The target is an exonuclease domain-containing protein from Rhodospirillales, possibly a single domain of it: MRGDDHALIVMDLEWTAWEGSWQRHWTGPGEEMEVVQIGAVRLADTPGLEELGAFEILVRPRINPTLDRYFTDLTGITQDRLDREGVDLKVALGEFAEFIAPSTEAFGFGDEFTHIVTNCQLYGLANPFADCKCDDVRAVVMAHLGVEWVPNSSDLPELMDFTPPGAMHQGLSDSRCVAEALRRARKVGRF

The starting design is a 65-residue minibinder: LDDMTEEEMMDFLESVAYKLKNYPEKITPEIIQLAQEIYDYAHFKGLPELYKKAVEVFKLYIKSR

Predicted structure:
Amino acid sequence: MRGDDHALIVMDLEWTAWEGSWQRHWTGPGEEMEVVQIGAVRLADTPGLEELGAFEILVRPRINPTLDRYFTDLTGITQDRLDREGVDLKVALGEFAEFIAPSTEAFGFGDEFTHIVTNCQLYGLANPFADCKCDDVRAVVMAHLGVEWVPNSSDLPELMDFTPPGAMHQGLSDSRCVAEALRRARKVGRF
Amino acid sequence: LDDMTEEEMMDFLESVAYKLKNYPEKITPEIIQLAQEIYDYAHFKGLPELYKKAVEVFKLYIKSR
């Protein structure tokens, strides 16, 4: 009935961070985890997981709108690009909701919707993804590699010997890395 | 990991890479766990040389399986 409804969404987020944030769990003065980028791909639900569409959007944080150098060095997302291209989170979530529709399920390295929920609460925004879930595919990729730790998605090209899909848009590029890992896993029946 | 210098971390990873290439049977879960901790540390601290060595270790480990 809904032939296009079974497309698979693979997503990745980037959020603000400071040196030491991971160790202190963002408890430093004024630190908040605020989404800066949403990246995603739409894949055909076929053996080949062919890319049907791509999504990327930059988000201006409300509490800490000036990016720390640690974050920009880590992600390659610059303040100048954020200032030119970034939108408010409410706008970004509306556009992302249109991109994933009619799907209510996404895939990612971890539950990426948790960060969106937290940011909606932080900003007092309605969460348009309340009935959506992000299935964590880290276990699938770990099993495929035969490892007991979680690799970063950006390292998958080197670990799995495929061509990096790009470096221009980290969220989108990382989503494409995860998509290729899932193609490899599907080929052998693990996804 | 708390009491290792970054030089000690690099020396450790080089030792693990050597073991993976020559004596993979001597690799223990504890060795790989420490390599994983260094990988995470180097990523979050922005230490590109240490990070690159950690990725090399993981690539060698995957090949050894």

The site centres on a target loop carrying Val147, Trp149 and Asn152, and the helical residues Asp155, Glu158 and Leu159 that follow it. From the binder's second helix, Gln36 rests on Trp149, Tyr39 hydrogen-bonds to Asn152 and Asp155, and Phe44 reaches the target's Trp22. From the third, Tyr51 also bonds to Asn152 and Asp155, Val55 lies against Glu158, and Lys59 pairs with Asp161, while Phe58, Tyr61 and Ile62 cover nonpolar surface.

Nothing here is measured in a lab: every structure and every effect is computed. Each mutant is built from the best design so far, the baseline, and compared with it.

The first mutant, with glutamine in place of Gly46 and histidine in place of Tyr51, is predicted to be better able to bind the target. Gly46, in a binder loop, has no steady contact, whereas glutamine lies against the target's Tyr70 and Leu74 and hydrogen-bonds to their backbone. His51 keeps the tyrosine's bond to Asp155 but gives up the one to Asn152, which the binder's His43 now engages. The new loop contacts may well help, though the two replacements cannot be credited separately. Both enter the baseline.

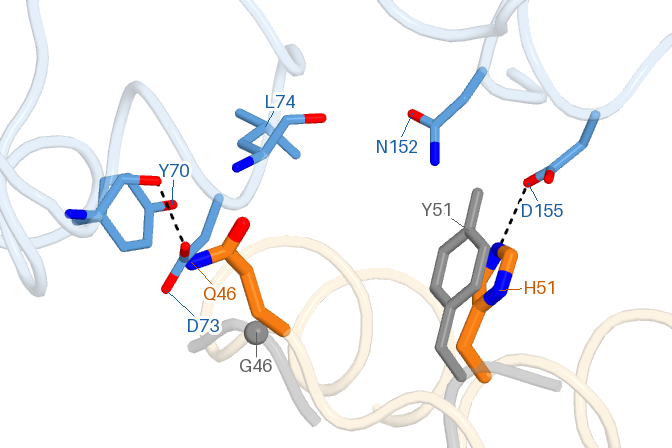
Glutamine in place of Gly46 and histidine in place of Tyr51 near the target's Tyr70, Leu74, Asn152 and Asp155, with old side chains gray, new ones orange and target residues blue. The close-ups each come from a single predicted structure, whose polar contacts are dashed; the text follows the consensus of the predictions, so the two can differ.

With isoleucine in place of Lys19, predicted affinity is essentially unaltered. Neither side chain makes steady contact with the target from this spot on the first helix, which probably explains why losing a charge matters so little. Lys19 stays.

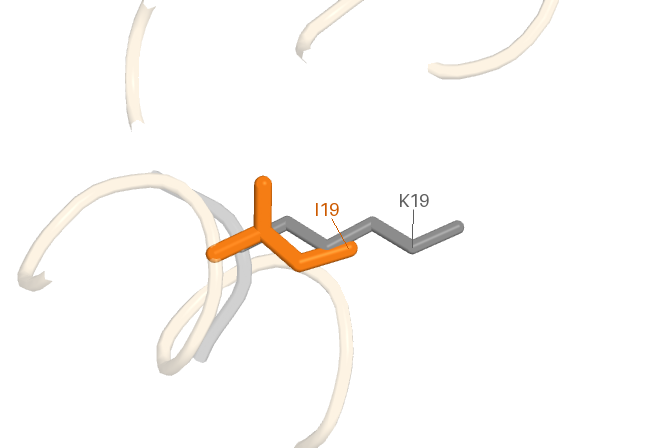
Isoleucine in place of Lys19, with no target residue close enough to draw.

Leucine in place of Tyr39 loosens the binder's modelled hold. The tyrosine packs against the target's Trp149, Pro151, Asn152 and Asp155, and hydrogen-bonds to Asp155 and to both the side chain and backbone of Asn152. Leucine, shorter and without a hydroxyl, touches only Trp149, and the binder's His43 loses its bond to Asn152 too. This partly polar surface seems to need more than a hydrophobic filler, and Tyr39 is kept.

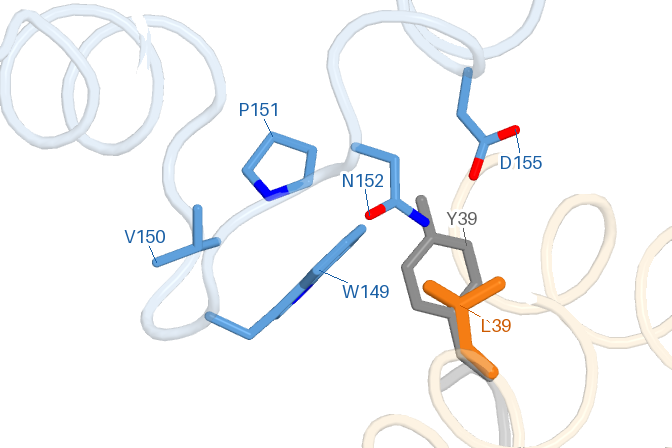
Leucine in place of Tyr39, beside the target's Trp149, Pro151, Asn152 and Asp155.

Leucine in place of Gln36, together with serine in place of Val55, sends predicted binding far below the baseline. The original residues rest on the target's Trp149 and Glu158, respectively. The mutant cannot be placed on the target with confidence, so there are no new contacts to interpret and no way to apportion the loss. Neither replacement is kept.

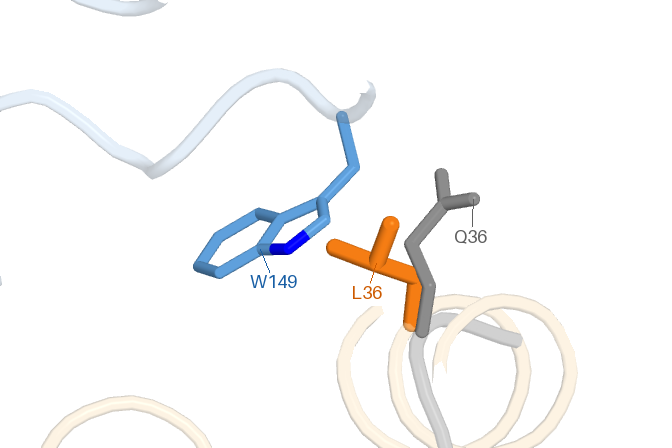
Leucine in place of Gln36 near the target's Trp149, with the mutant laid onto the baseline's pose.

A mutant with arginine in place of His51 and methionine in place of Arg65 is expected to bind less well. Arg51 turns a hydrogen bond with the target's Asp155 into a salt bridge, while Met65, at the binder's tip, merely touches Gly146 where arginine bonded to its backbone. The binder's Val55 gains contact with Asp155 and Leu159, but Tyr61 leaves Val147. Either replacement could be responsible; a new salt bridge evidently does not guarantee a net gain. The baseline stands.

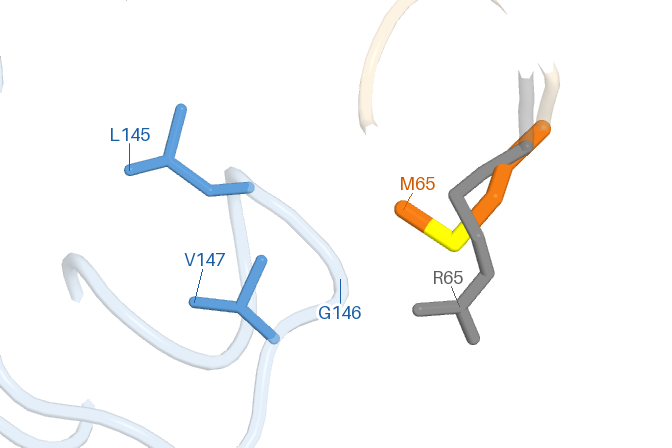
Methionine in place of Arg65, beside the target's Leu145, Gly146 and Val147.

For aspartate in place of His43, on the second helix, computed affinity is about the same. Aspartate still hydrogen-bonds to the target's Asn152 but no longer packs against it. The binder's Tyr39 loses some of its contact with Asn152 and Phe44 its backbone bond to Tyr70, while gains elsewhere include a salt bridge from Lys63 to the target's Asp161. These shifts may roughly cancel, and the replacement is not adopted.

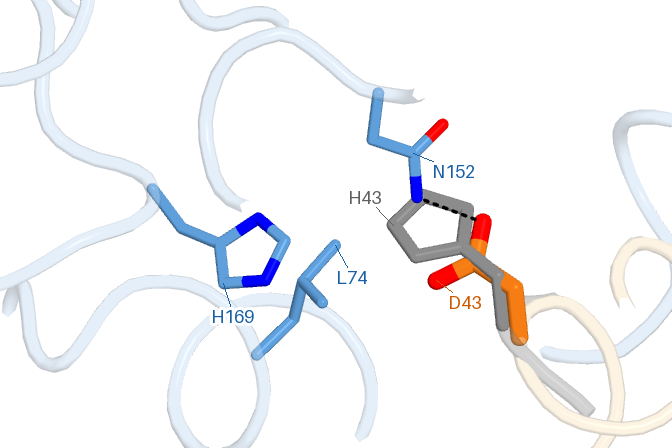
Aspartate in place of His43, near the target's Leu74, Asn152 and His169.

Arginine in place of Lys45 leaves the predicted grip much as it was. The lysine, at the end of the second helix, forms a salt bridge with the target's Glu19, which arginine only grazes. Meanwhile the binder's Arg65 pairs with Glu148 and Val55 touches Leu159. The Glu19 bridge appears dispensable, or at least easily offset. Lys45 remains.

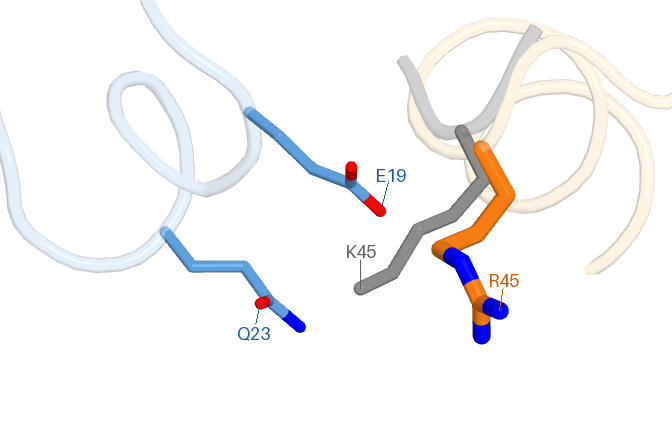
Arginine in place of Lys45, near the target's Glu19 and Gln23.

Histidine in place of Phe44 raises predicted binding over the baseline. Both rings pack on the target's Trp22, and both residues hydrogen-bond to Tyr70 through their own backbone, so the contacts do not explain the gain. A smaller, more polar ring may simply suit this edge of the site. His44 joins the baseline.

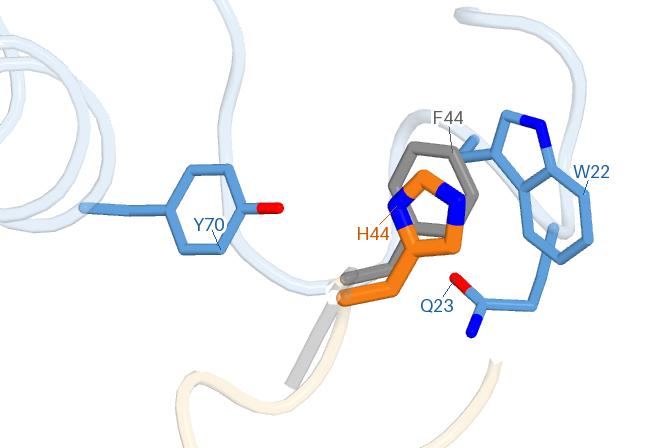
Histidine in place of Phe44, beside the target's Trp22, Gln23 and Tyr70.

The mutant with leucine in place of Phe58 is predicted to bind about as well as the baseline. Leucine packs from the third helix onto the target's Trp149, as phenylalanine does, suggesting that nonpolar bulk is enough here. The binder's Lys59 gains a bond to the Glu158 backbone, and Tyr61 loses touch with Val147. Phe58 is retained.

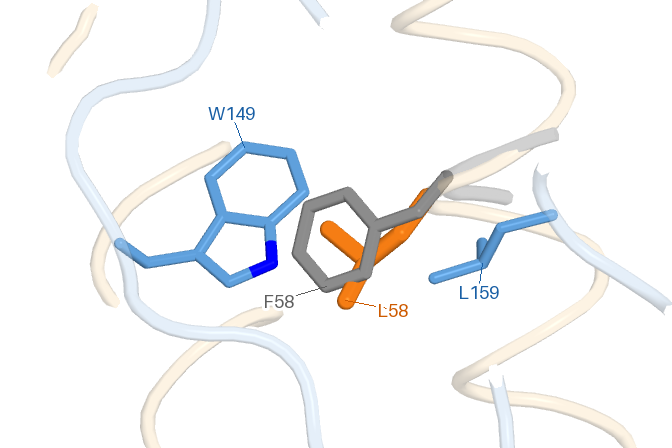
Leucine in place of Phe58, next to the target's Trp149 and Leu159.

With aspartate in place of His51, predicted affinity is severely compromised. Histidine hydrogen-bonds to the target's Asp155, whereas aspartate brings a negative charge close to that negative side chain. Repulsion in place of a bond is the likely cause, and the binder's Tyr61 also slips off Val147. His51 stays.

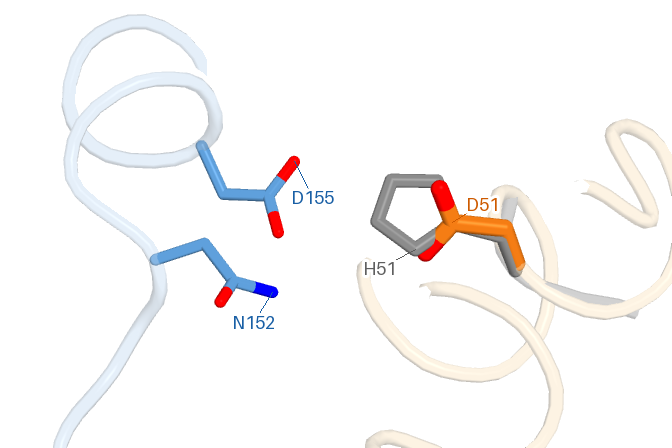
Aspartate in place of His51, near the target's Asn152 and Asp155.

Lysine in place of Gln36, combined with leucine in place of Phe58, leaves the modelled hold about the same. Both positions still pack on the target's Trp149, and the binder's Lys59 again bonds to the Glu158 backbone. Lysine's methylene groups can presumably lie against the indole ring much as glutamine's do. Neither replacement is carried forward.

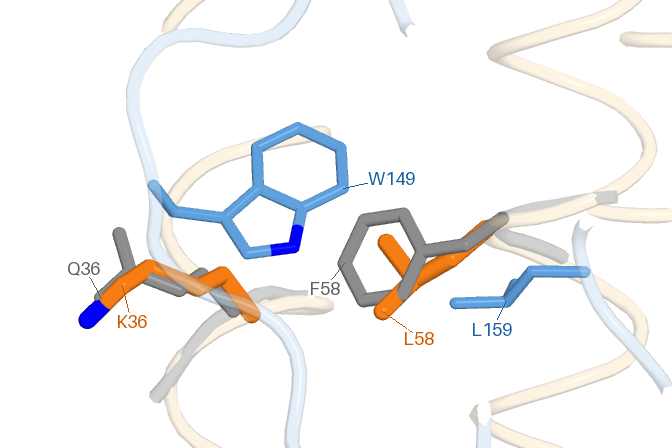
Leucine in place of Phe58 and lysine in place of Gln36, with the target's Trp149 and Leu159.

Glutamine in place of Glu56 keeps computed binding roughly flat. Although it belongs to the third helix, this position has no steady target contact with either side chain, so its charge seems to matter little. The baseline is unchanged.

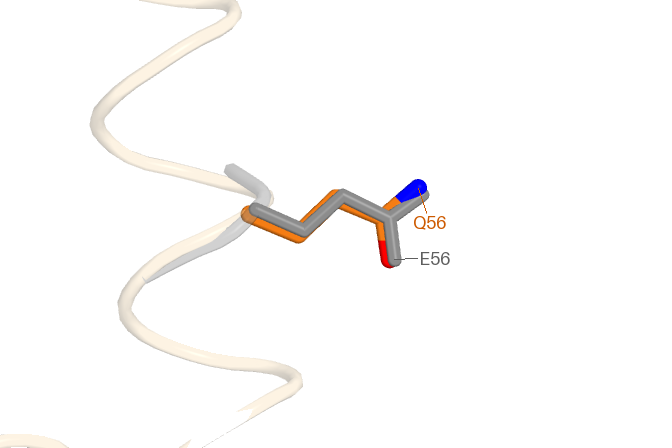
Glutamine in place of Glu56, with no target residue near enough to show.

The mutant with glutamate in place of Ala17 is expected to be about as able to bind as the baseline. Neither residue engages the target steadily, which fits a first helix lying away from the interface. Ala17 is kept.

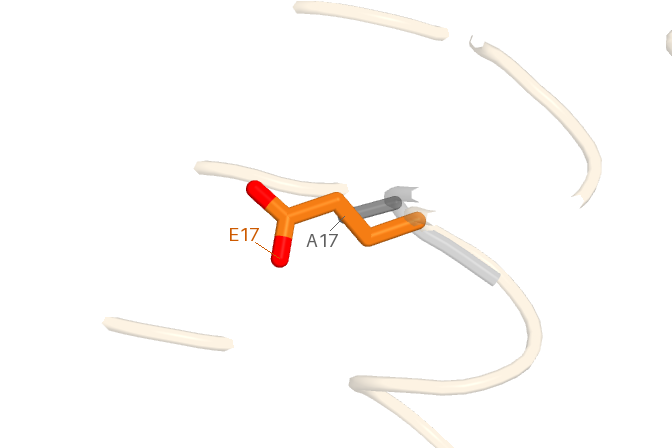
Glutamate in place of Ala17, with no target residue within drawing range.

For serine in place of Tyr39 with tryptophan in place of Val55, predicted affinity is far lower. In the baseline, Tyr39 bonds to the target's Asn152 and Asp155, and Val55 fits against Glu158 and Leu159. No reliable bound arrangement emerges for the mutant. Serine is probably too short to stand in for tyrosine, and tryptophan may crowd the target helix, but their effects cannot be separated. Both are dropped.

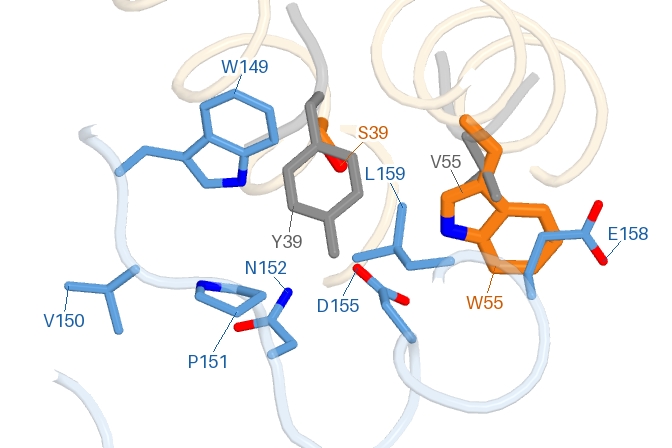
Serine in place of Tyr39 and tryptophan in place of Val55, with target residues including Asn152, Asp155, Glu158 and Leu159.

Leucine in place of Tyr39, now on the baseline containing His44, leaves the predicted hold far looser. Leucine again touches only the target's Trp149, giving up the packing on Pro151 and all the tyrosine's contacts with Asn152 and Asp155. A loss in both backgrounds strengthens the inference that this residue anchors the interface. Tyr39 stays.

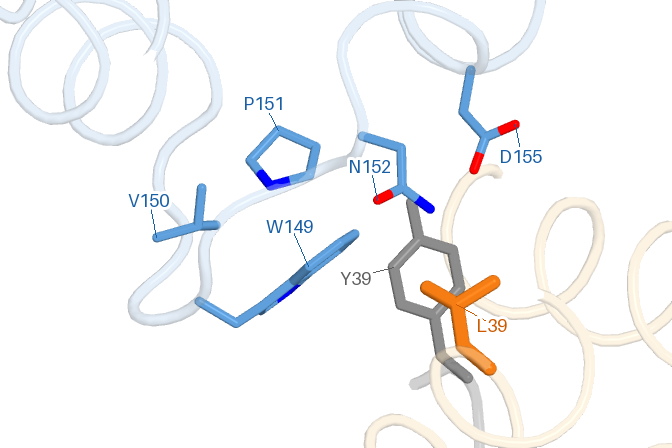
Leucine in place of Tyr39, with the target's Trp149, Pro151, Asn152 and Asp155.

Tyrosine in place of His43 lifts predicted binding far above the baseline. Histidine here packs on the target's Asn152; tyrosine keeps that contact and also reaches His169. Elsewhere, the binder's Ala35 and Val57 settle onto Trp149 and Phe58 onto Val147, while Lys45 loses its bridge to Glu19, Lys59 its packing on Glu158 and Ile62 its contact with Val147. The longer aromatic side chain probably covers surface that histidine and aspartate cannot, and may help reseat the binder. Tyr43 enters the baseline.

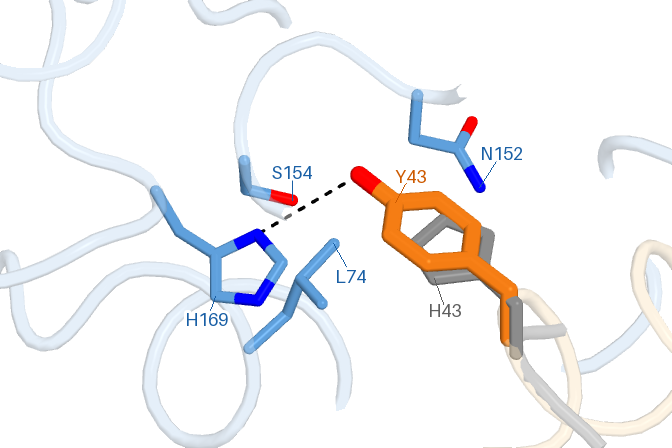
Tyrosine in place of His43, among the target's Leu74, Asn152, Ser154 and His169.

The mutant with tyrosine in place of Lys59 is predicted to be much less able to bind. Lysine forms salt bridges with the target's Glu158 and Asp161 and hydrogen-bonds to the Glu158 backbone, whereas tyrosine only packs on Leu159. The binder's Val55 and Ile62 gain some contact, but Ala35 and Val57 leave Trp149, and Phe58 leaves Val147. An uncharged ring seems a poor match for this acidic patch. Lys59 is retained.

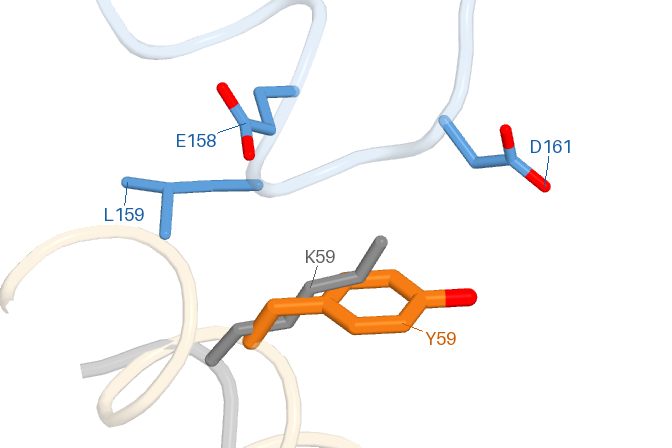
Tyrosine in place of Lys59, beside the target's Glu158, Leu159 and Asp161.

The best design overall carries Tyr43, His44, Gln46 and His51. It is predicted to bind far better than the start, through a confidently modelled interface in which His44 also hydrogen-bonds to the target's Trp22. Its sequence is: LDDMTEEEMMDFLESVAYKLKNYPEKITPEIIQLAQEIYDYAYHKQLPELHKKAVEVFKLYIKSR

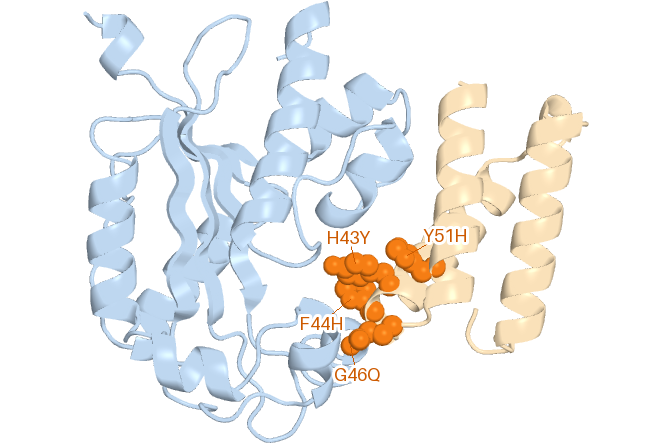
The whole final complex, with the target pale blue, the binder pale orange and side chains that differ from the start as orange spheres.

On this target, the predictions favor tyrosine at binder position 39, bonding to Asn152 and Asp155, and another at 43, spanning Asn152 and His169. They favor lysine at 59 against the acidic Glu158 and Asp161, and histidine over phenylalanine at 44 beside Trp22. Glutamine at 46, reaching the backbone of Tyr70 and Leu74, and histidine at 51, bonding to Asp155, are supported as a pair.

Around these sits a largely nonpolar layer, with binder residues 32, 35, 36, 57, 58 and 61 covering the target's Trp149, and Ile62 on Leu145 and Leu159. This layer allows some variation: leucine at 58, alone or with lysine at 36, makes little predicted difference, as do the replacements away from the interface at 17, 19 and 56.

The predictions argue against an acidic side chain at 51 facing Asp155, against reducing Tyr39 to a short nonpolar residue, and against trading the charge of Lys59 for a ring. Val55 is prudently left alone, since both mutants that change it fare very poorly, although each also carries another replacement.